Fitting a helical minibinder to RteC

A tyrosine sits on one of the helices of RteC, a protein from Bacteroidales, offering both an aromatic ring to lean against and a hydroxyl for hydrogen bonds. Around it lie lysines, acidic side chains and a loop containing a proline. This is the site for our 68-residue minibinder. The structures and binding effects described here are plausible, but all are computed and none is measured.

Target sequence, possibly a single domain of the protein: MFLEVELALINKQMEYPKFFTFSAKTWKSILYLDLDKINYVDIMEIISSLFYLGCITTFDGKAIPLSQLAKGFERLFNFKFSDIYKKEEEVIKRRPMKLTGFLDRLREAIKRKSKDDGFQS

Starting binder: SRERERLRGLLVGKTRLADEAERLMIENADDPELLAKYTRRFEAINAEHVEIEKPYHAVIAAEIAAAQ

Predicted starting complex, target first:
């Protein structure tokens, strides 16, 4: 008897064979970065933080290199880093007060939304 | 430093090799035997890549500590 996980994978493949191939070859995100508001170092700050936290793996839990995580963001937002590791260096070599500048902006944006909707105080 | 730049060059090379392996996986997605072959290659390159990232980040950490 097949394991339940193996049966689920077989059923998913049989259900969407063309979609699986189609998705791998033709998918294109409609999302782009607004470079008047953020820059590639800001995005690398997010990418690097996820990488250091170690919360992104393959399906079976294997670690992935930073470059693979960065490629996910490049595909999602339709851009390319010229050198992923040099951009990472730009992030981690920042002065301490700027080290997490974009993450701080993201944190404040969430806090502001929560306050404006009346969930705080 | 020379060691940081050397390691970064190795990482860039691994990124290119991983991209090639991924392309071969996509091109051969309809052939189970070739797909499995290129998936194993892709996974092996990524594993090596992860091991090179460790000394690379250690060198960066040392450079940061020395600058403080």
């Amino acid at each position: 008897m097949f394991l339940e996980v193996e049966l689920a994978l077989i059923n998913k493949q049989m259900e969407y064979p063309k979609f699986f191939t189609f998705s791998a070859k033709t998918w294109k995100s409609i999302l782009y970065l607004d470079l008047d508001k953020i820059n590639y170092v800001d995005i690398m700050e997010i990418i690097s933080s996820l990488f250091y936290l170690g919360c992104i793996t393959t399906f079976d839990g294997k670690a992935i290199p930073l470059s693979q995580l960065a490629k996910g963001f490049e595909r999602l937002f339709n851009f390319k880093f010229s050198d992923i590791y040099k951009k990472e260096e730009e992030v981690i070599k920042r002065r301490p007060m700027k080290l997490t500048g974009f993450l701080d902006r993201l944190r404040e944006a969430i806090k502001r939304k929560s306050k404006d909707d009346g969930f705080q105080s | 430093s020379r060691e940081r730049e050397r390691l970064r060059g190795l990482l860039v090379g691994k990124t290119r090799l991983a991209d090639e392996a991924e392309r071969l996986m996509i091109e051969n997605a309809d052939d189970p035997e070739l797909l499995a072959k290129y998936t194993r290659r892709f996974e092996a390159i990524n594993a090596e890549h992860v091991e090179i990232e460790k000394p690379y980040h250690a060198v960066i950490a040392a450079e940061i500590a020395a600058a403080q």

The binder lays two helices across the site. Its Leu11, on the first helix, rests against that tyrosine, the target's Tyr85, while its second helix runs past the target's Pro65. Each candidate makes its substitutions in the best design so far and is compared with it.

Problem: Is the Thr15Asp candidate predicted to be the better binder?

Solution: Yes, predicted better, and Asp15 is carried forward. On the first helix, threonine simply rests against the target's Ser67, whereas aspartate hydrogen-bonds to Ser67 and Tyr85. A carboxylate is a natural partner for these hydroxyls, though the binder also shifts and trades contacts elsewhere, so the gain may not be purely local.

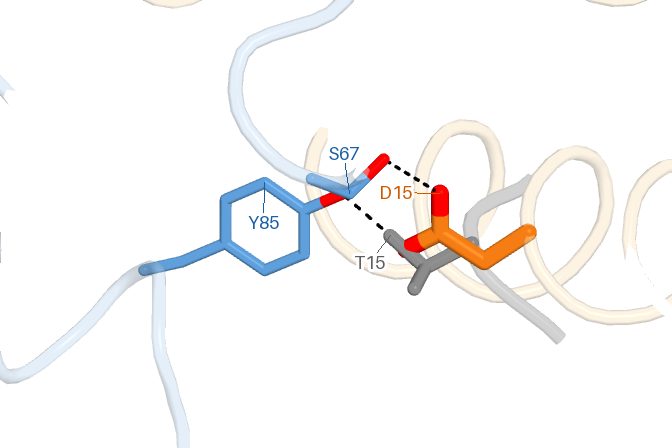
Thr15Asp beside Ser67 and Tyr85, with the old side chain in gray, the new one in orange and the target's residues in blue. Here and below, any dashes link polar atoms that lie close in one sampled model; the discussion ignores those that don't recur across predictions.

Problem: Does Thr39Glu/His49Glu bind more tightly than the best design so far?

Solution: Yes, more tightly in the prediction, and both substitutions stay. On the second helix, Thr39 only grazes the target's Lys18, but Glu39 forms a salt bridge with it. Glu49 keeps histidine's contact with the target's Pro65 and its hydrogen bonds to Ser67 and Tyr85. Meanwhile, the binder's Asp15 exchanges its bond to Tyr85 for a salt bridge with the target's Lys71. Neither substitution can be credited alone.

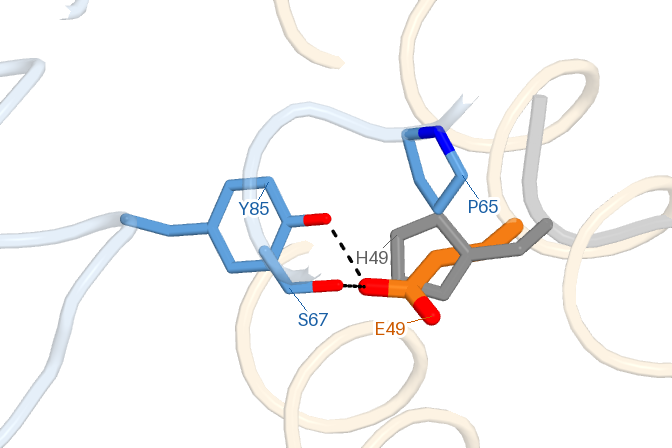
His49Glu with the target's Pro65, Ser67 and Tyr85.

Problem: Should Glu39Ser/Glu49Gln be expected to bind worse?

Solution: No, it should bind about the same, and the glutamates remain. Ser39 gives up the salt bridge to the target's Lys18. Gln49 still reaches the target's Pro65 and Ser67 but loses the hydrogen bond to Tyr85. Apparently neither negative charge is essential.

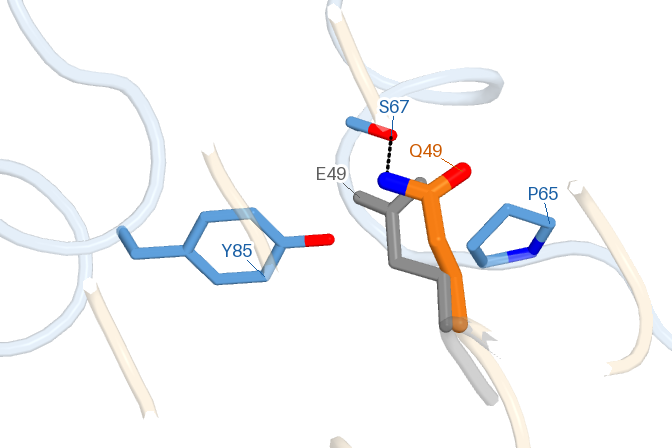
Glu49Gln with the target's Pro65, Ser67 and Tyr85.

Problem: Does Leu11Trp/Glu53Leu bind less or more avidly?

Solution: Far less avidly, by prediction, and it is dropped. The model cannot place this binder reliably, so only the old contacts offer clues. Leu11 lies against the target's Tyr85, where tryptophan may be too bulky. Glu53, on the second helix, hydrogen-bonds to that tyrosine and to the backbone of the target's Leu66, which a leucine side chain cannot do. Either change could be responsible.

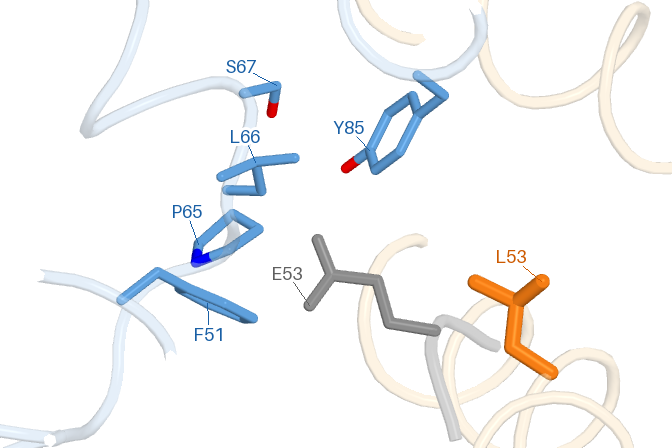
Glu53Leu, laid onto the earlier design's pose, near the target's Pro65, Leu66 and Tyr85.

Problem: How does Arg4Asp rate for binding?

Solution: Very harmful, most likely, so Arg4 stays. Near the start of the first helix, this arginine makes a salt bridge with the target's Glu89, despite the like charge of the target's Lys93 nearby. With aspartate, no trustworthy arrangement emerges. A reasonable inference is that the shorter, negative side chain turns attraction to Glu89 into repulsion.

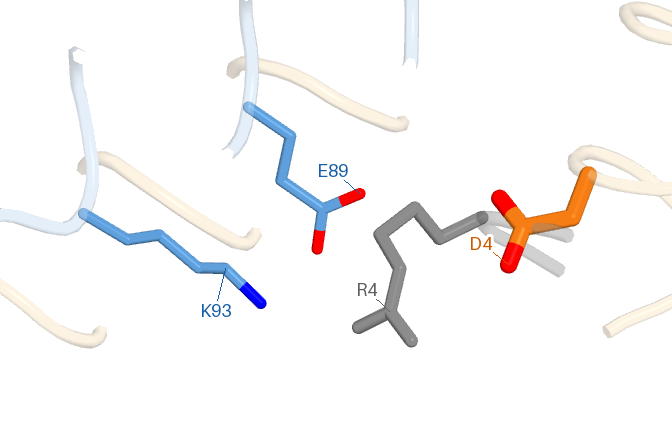
Arg4Asp, laid onto the earlier design's pose, with the target's Glu89 and Lys93.

Problem: Is Val50Asn predicted to improve binding?

Solution: No, it is predicted comparable, and valine is retained. From the second helix, Val50 nestles against Ile64 and Pro65 in the target's loop. Asparagine keeps the proline contact and replaces the other with a hydrogen bond to the backbone of the target's Ala63, seemingly an even trade.

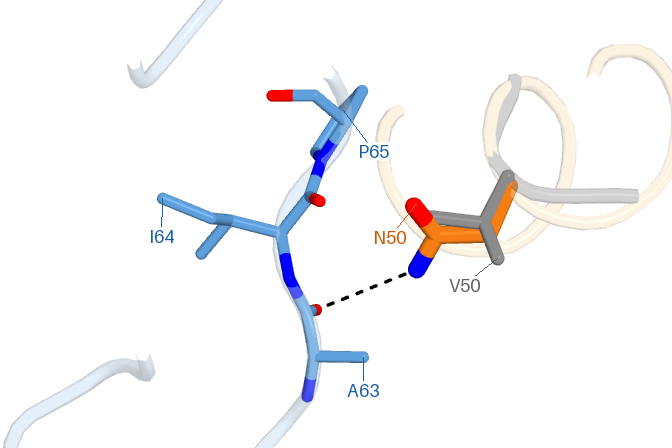
Val50Asn beside the target's Ala63, Ile64 and Pro65.

Problem: Does Glu39Gln/Glu49Ser bind more tightly?

Solution: No, just as tightly in the model, so the best design so far is unchanged. Gln39 merely brushes the target's Lys18. Ser49 still touches the target's Pro65 but makes no hydrogen bond to Ser67 or Tyr85. Those bonds look dispensable, at least with a small polar residue here.

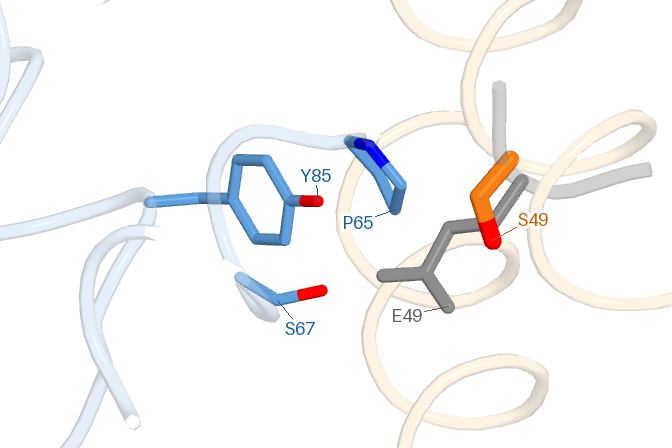
Glu49Ser with the target's Pro65, Ser67 and Tyr85.

Problem: Should His57Arg weaken binding?

Solution: Yes, it is predicted to bind worse and is set aside. His57, on the second helix, touches the target's Phe51 and hydrogen-bonds to its Glu88. Arginine might seem a good match for glutamate, yet it keeps only the Phe51 contact. The binder shifts, and its Leu11 leaves the target's Tyr85. The compact ring probably fits this spacing better than a long, flexible chain.

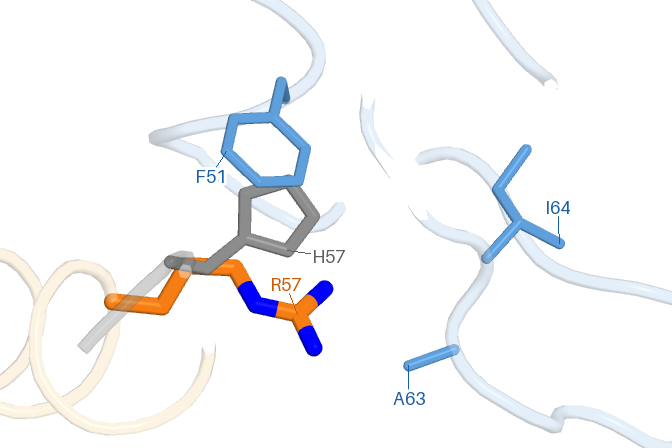
His57Arg near the target's Phe51, Ala63 and Ile64, with the old binder laid onto the new pose.

Problem: Is Val12Asn/Ala21Val expected to bind less or more avidly?

Solution: More avidly, says the prediction, and both first-helix substitutions are carried forward. Val12 hardly reaches the target's Asp83, while the amide of Asn12 hydrogen-bonds to it. The binder's Arg8 also gains a salt bridge to the target's Glu89, although Asp15 loses its bond to the target's Ser67. Position 21 has no lasting target contact before or after. Asn12 offers the more visible explanation, but it is never tested alone.

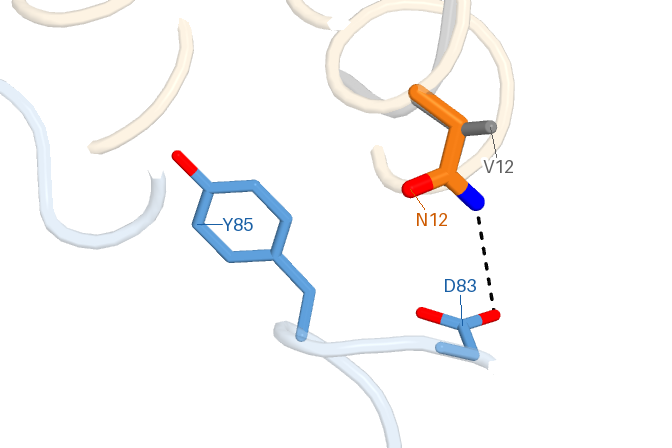
Val12Asn with the target's Asp83 and Tyr85.

Problem: How does Phe42Asn/Asn46Arg rate?

Solution: Harmful, most likely, and it is not kept. On the second helix, Asn42 loses phenylalanine's light touch on the target's Gln68. Arg46 reaches that glutamine while preserving asparagine's contact with the target's Pro65. However, the binder moves, and its Glu43 loses a salt bridge to the target's Lys62. That may account for the decline, but we cannot tell which substitution causes it.

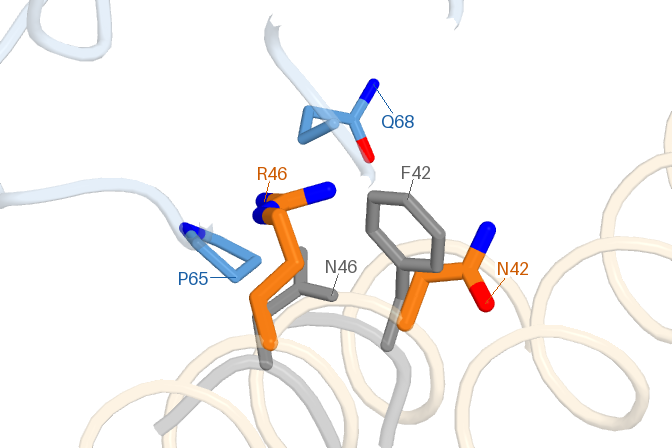
Phe42Asn/Asn46Arg with the target's Pro65 and Gln68.

Problem: Is Leu11Tyr/Tyr56Ile predicted to be the better binder?

Solution: No, predicted far worse, and it is discarded. Tyr11 keeps leucine's contact with the target's Tyr85, reaches Ser67 and Ile84, and hydrogen-bonds to Lys80. On the second helix, though, Tyr56 lies against the target's Tyr85 and hydrogen-bonds to its backbone, and isoleucine does neither. The binder repositions, pulling its Arg4 off the target's Glu89. Crowding at 11, the lost anchor at 56, or both could be to blame.

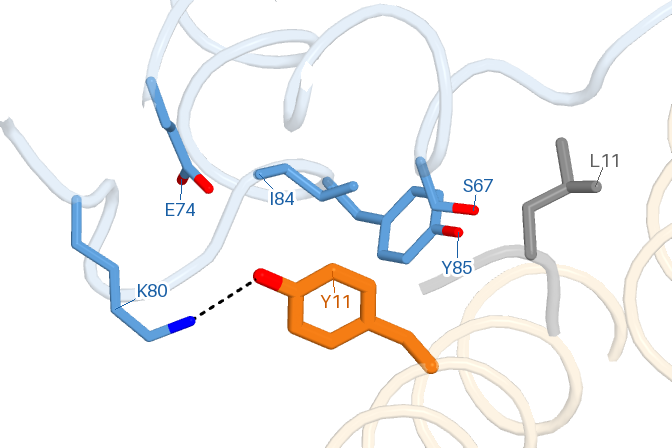
Leu11Tyr among the target's Ser67, Lys80, Ile84 and Tyr85, with the old binder laid onto the new pose.

Problem: Does Ala18His/Ile64Gly bind more tightly?

Solution: No, much less tightly in the model, so neither substitution stays. On the first helix, His18 turns alanine's faint contact with the target's Gln68 into a close, hydrogen-bonded one. Late in the second helix, Gly64 loses isoleucine's contact with the target's Lys93. The binder shifts, breaking its Glu43 salt bridge to the target's Lys62. Glycine may loosen the helix, or histidine may push the binder aside.

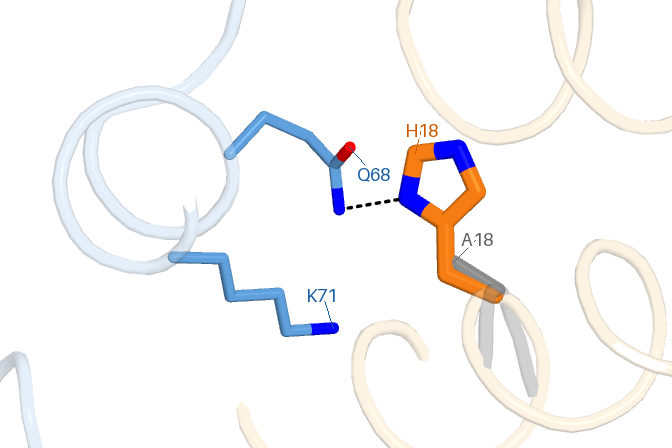
Ala18His by the target's Gln68 and Lys71, with the old binder laid onto the new pose.

Problem: Should Arg4His bind worse than the best design so far?

Solution: No, it should be about the same, and arginine is retained. Histidine replaces the salt bridge to the target's Glu89 with a hydrogen bond and avoids the like-charge encounter with its Lys93. Taken with Arg4Asp, this suggests that a hydrogen-bond donor suffices here, even without a full positive charge.

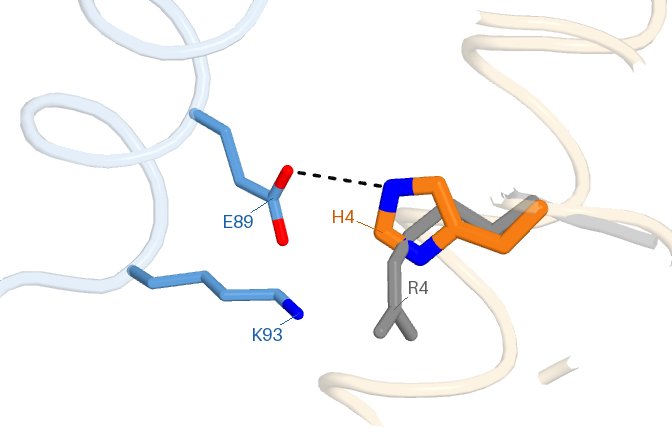
Arg4His with the target's Glu89 and Lys93, the old binder laid onto the new pose.

Problem: Does Glu49Ile bind less or more avidly?

Solution: Much less avidly, by prediction, so Glu49 stays. Isoleucine keeps the contact with the target's Pro65 but loses those with Ser67 and Tyr85, and the binder shifts. Missing hydrogen bonds are an incomplete explanation, since serine lacks them too and is tolerated in an earlier candidate. More likely, a branched, greasy side chain sits poorly beside these hydroxyls.

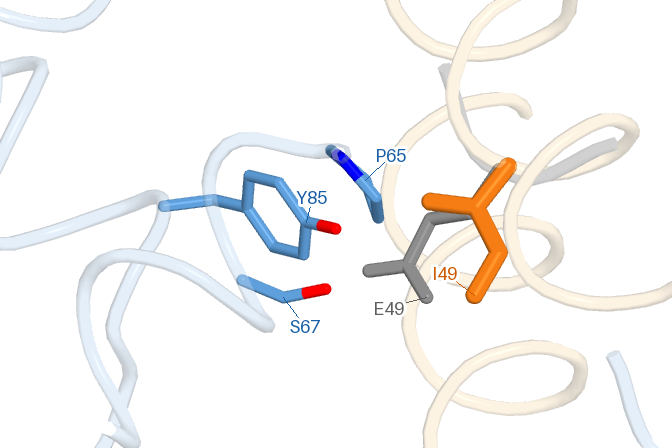
Glu49Ile with the target's Pro65, Ser67 and Tyr85, the old binder laid onto the new pose.

Problem: How does Asp15Ser rate for binding?

Solution: Beneficial, most likely, and Ser15 is adopted. By now Asp15 touches the target's Ser67 and forms a salt bridge with its Lys71. Serine instead hydrogen-bonds to Lys71 through both side chain and backbone. A small polar residue may fit more comfortably, though the contacts alone do not show why this beats a salt bridge.

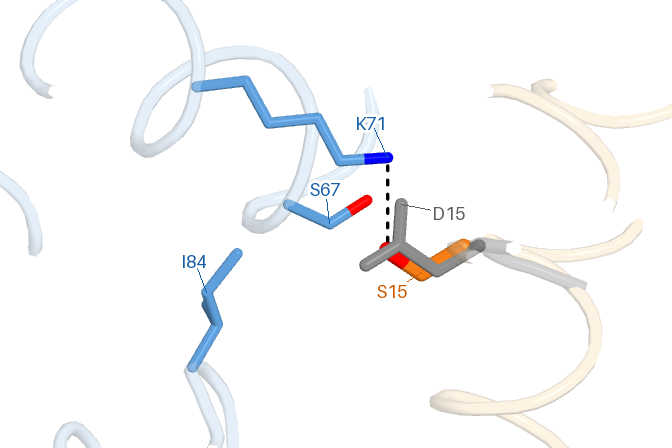
Asp15Ser with the target's Ser67, Lys71 and Ile84.

Problem: Is Glu22Ala predicted to be the better binder?

Solution: No, predicted comparable, and glutamate remains. Glu22, late in the first helix, forms a salt bridge with the target's Lys25, while alanine makes no lasting contact. The pairing seems to add little, perhaps because water competes for both charges.

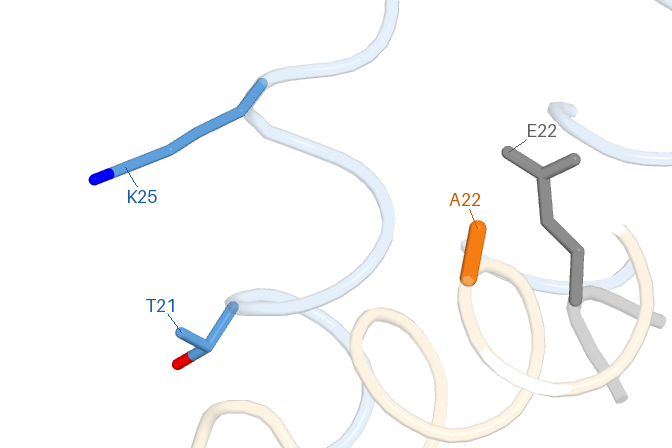
Glu22Ala near the target's Thr21 and Lys25.

The best design overall carries Val12Asn/Thr15Ser/Ala21Val/Thr39Glu/His49Glu. It is predicted to bind far better than the starting binder, with a confidently modelled interface.

Final binder: SRERERLRGLLNGKSRLADEVERLMIENADDPELLAKYERRFEAINAEEVEIEKPYHAVIAAEIAAAQ

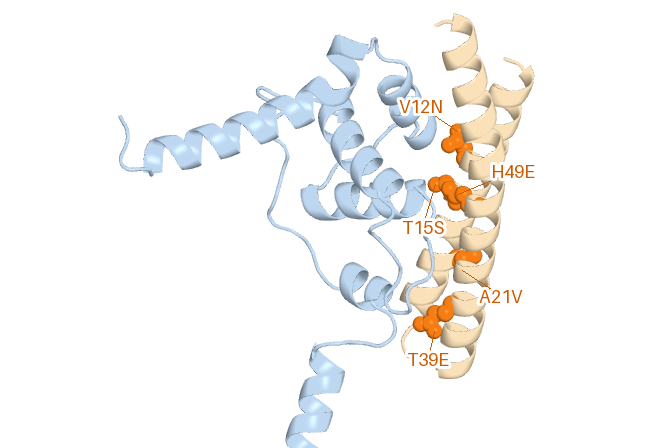
The final complex, with the target in pale blue, the binder in pale orange and the side chains that differ from the start as orange spheres.

So what does RteC want? The predictions favor a binder that surrounds the target's Tyr85 with Leu11, Glu53 and Tyr56: a modest hydrophobe, a carboxylate that also reaches the loop backbone, and a hydrogen-bonding ring. These three are only changed in pairs, so their individual worth is uncertain. Position 49 of the binder does well with a polar side chain, charged or not, and position 15 does best with serine facing the target's Lys71.

Along the target's acidic residues, the predictions favor donors: arginine or histidine at binder position 4 for Glu89, histidine at 57 for Glu88, and probably asparagine at 12 for Asp83. Binder positions 22, 39 and 50 are more forgiving. The models argue against aspartate at 4, isoleucine at 49 and arginine at 57. More tentatively, they discourage large aromatics at 11 and giving up Phe42 or Ile64 for extra contact with the target's Gln68.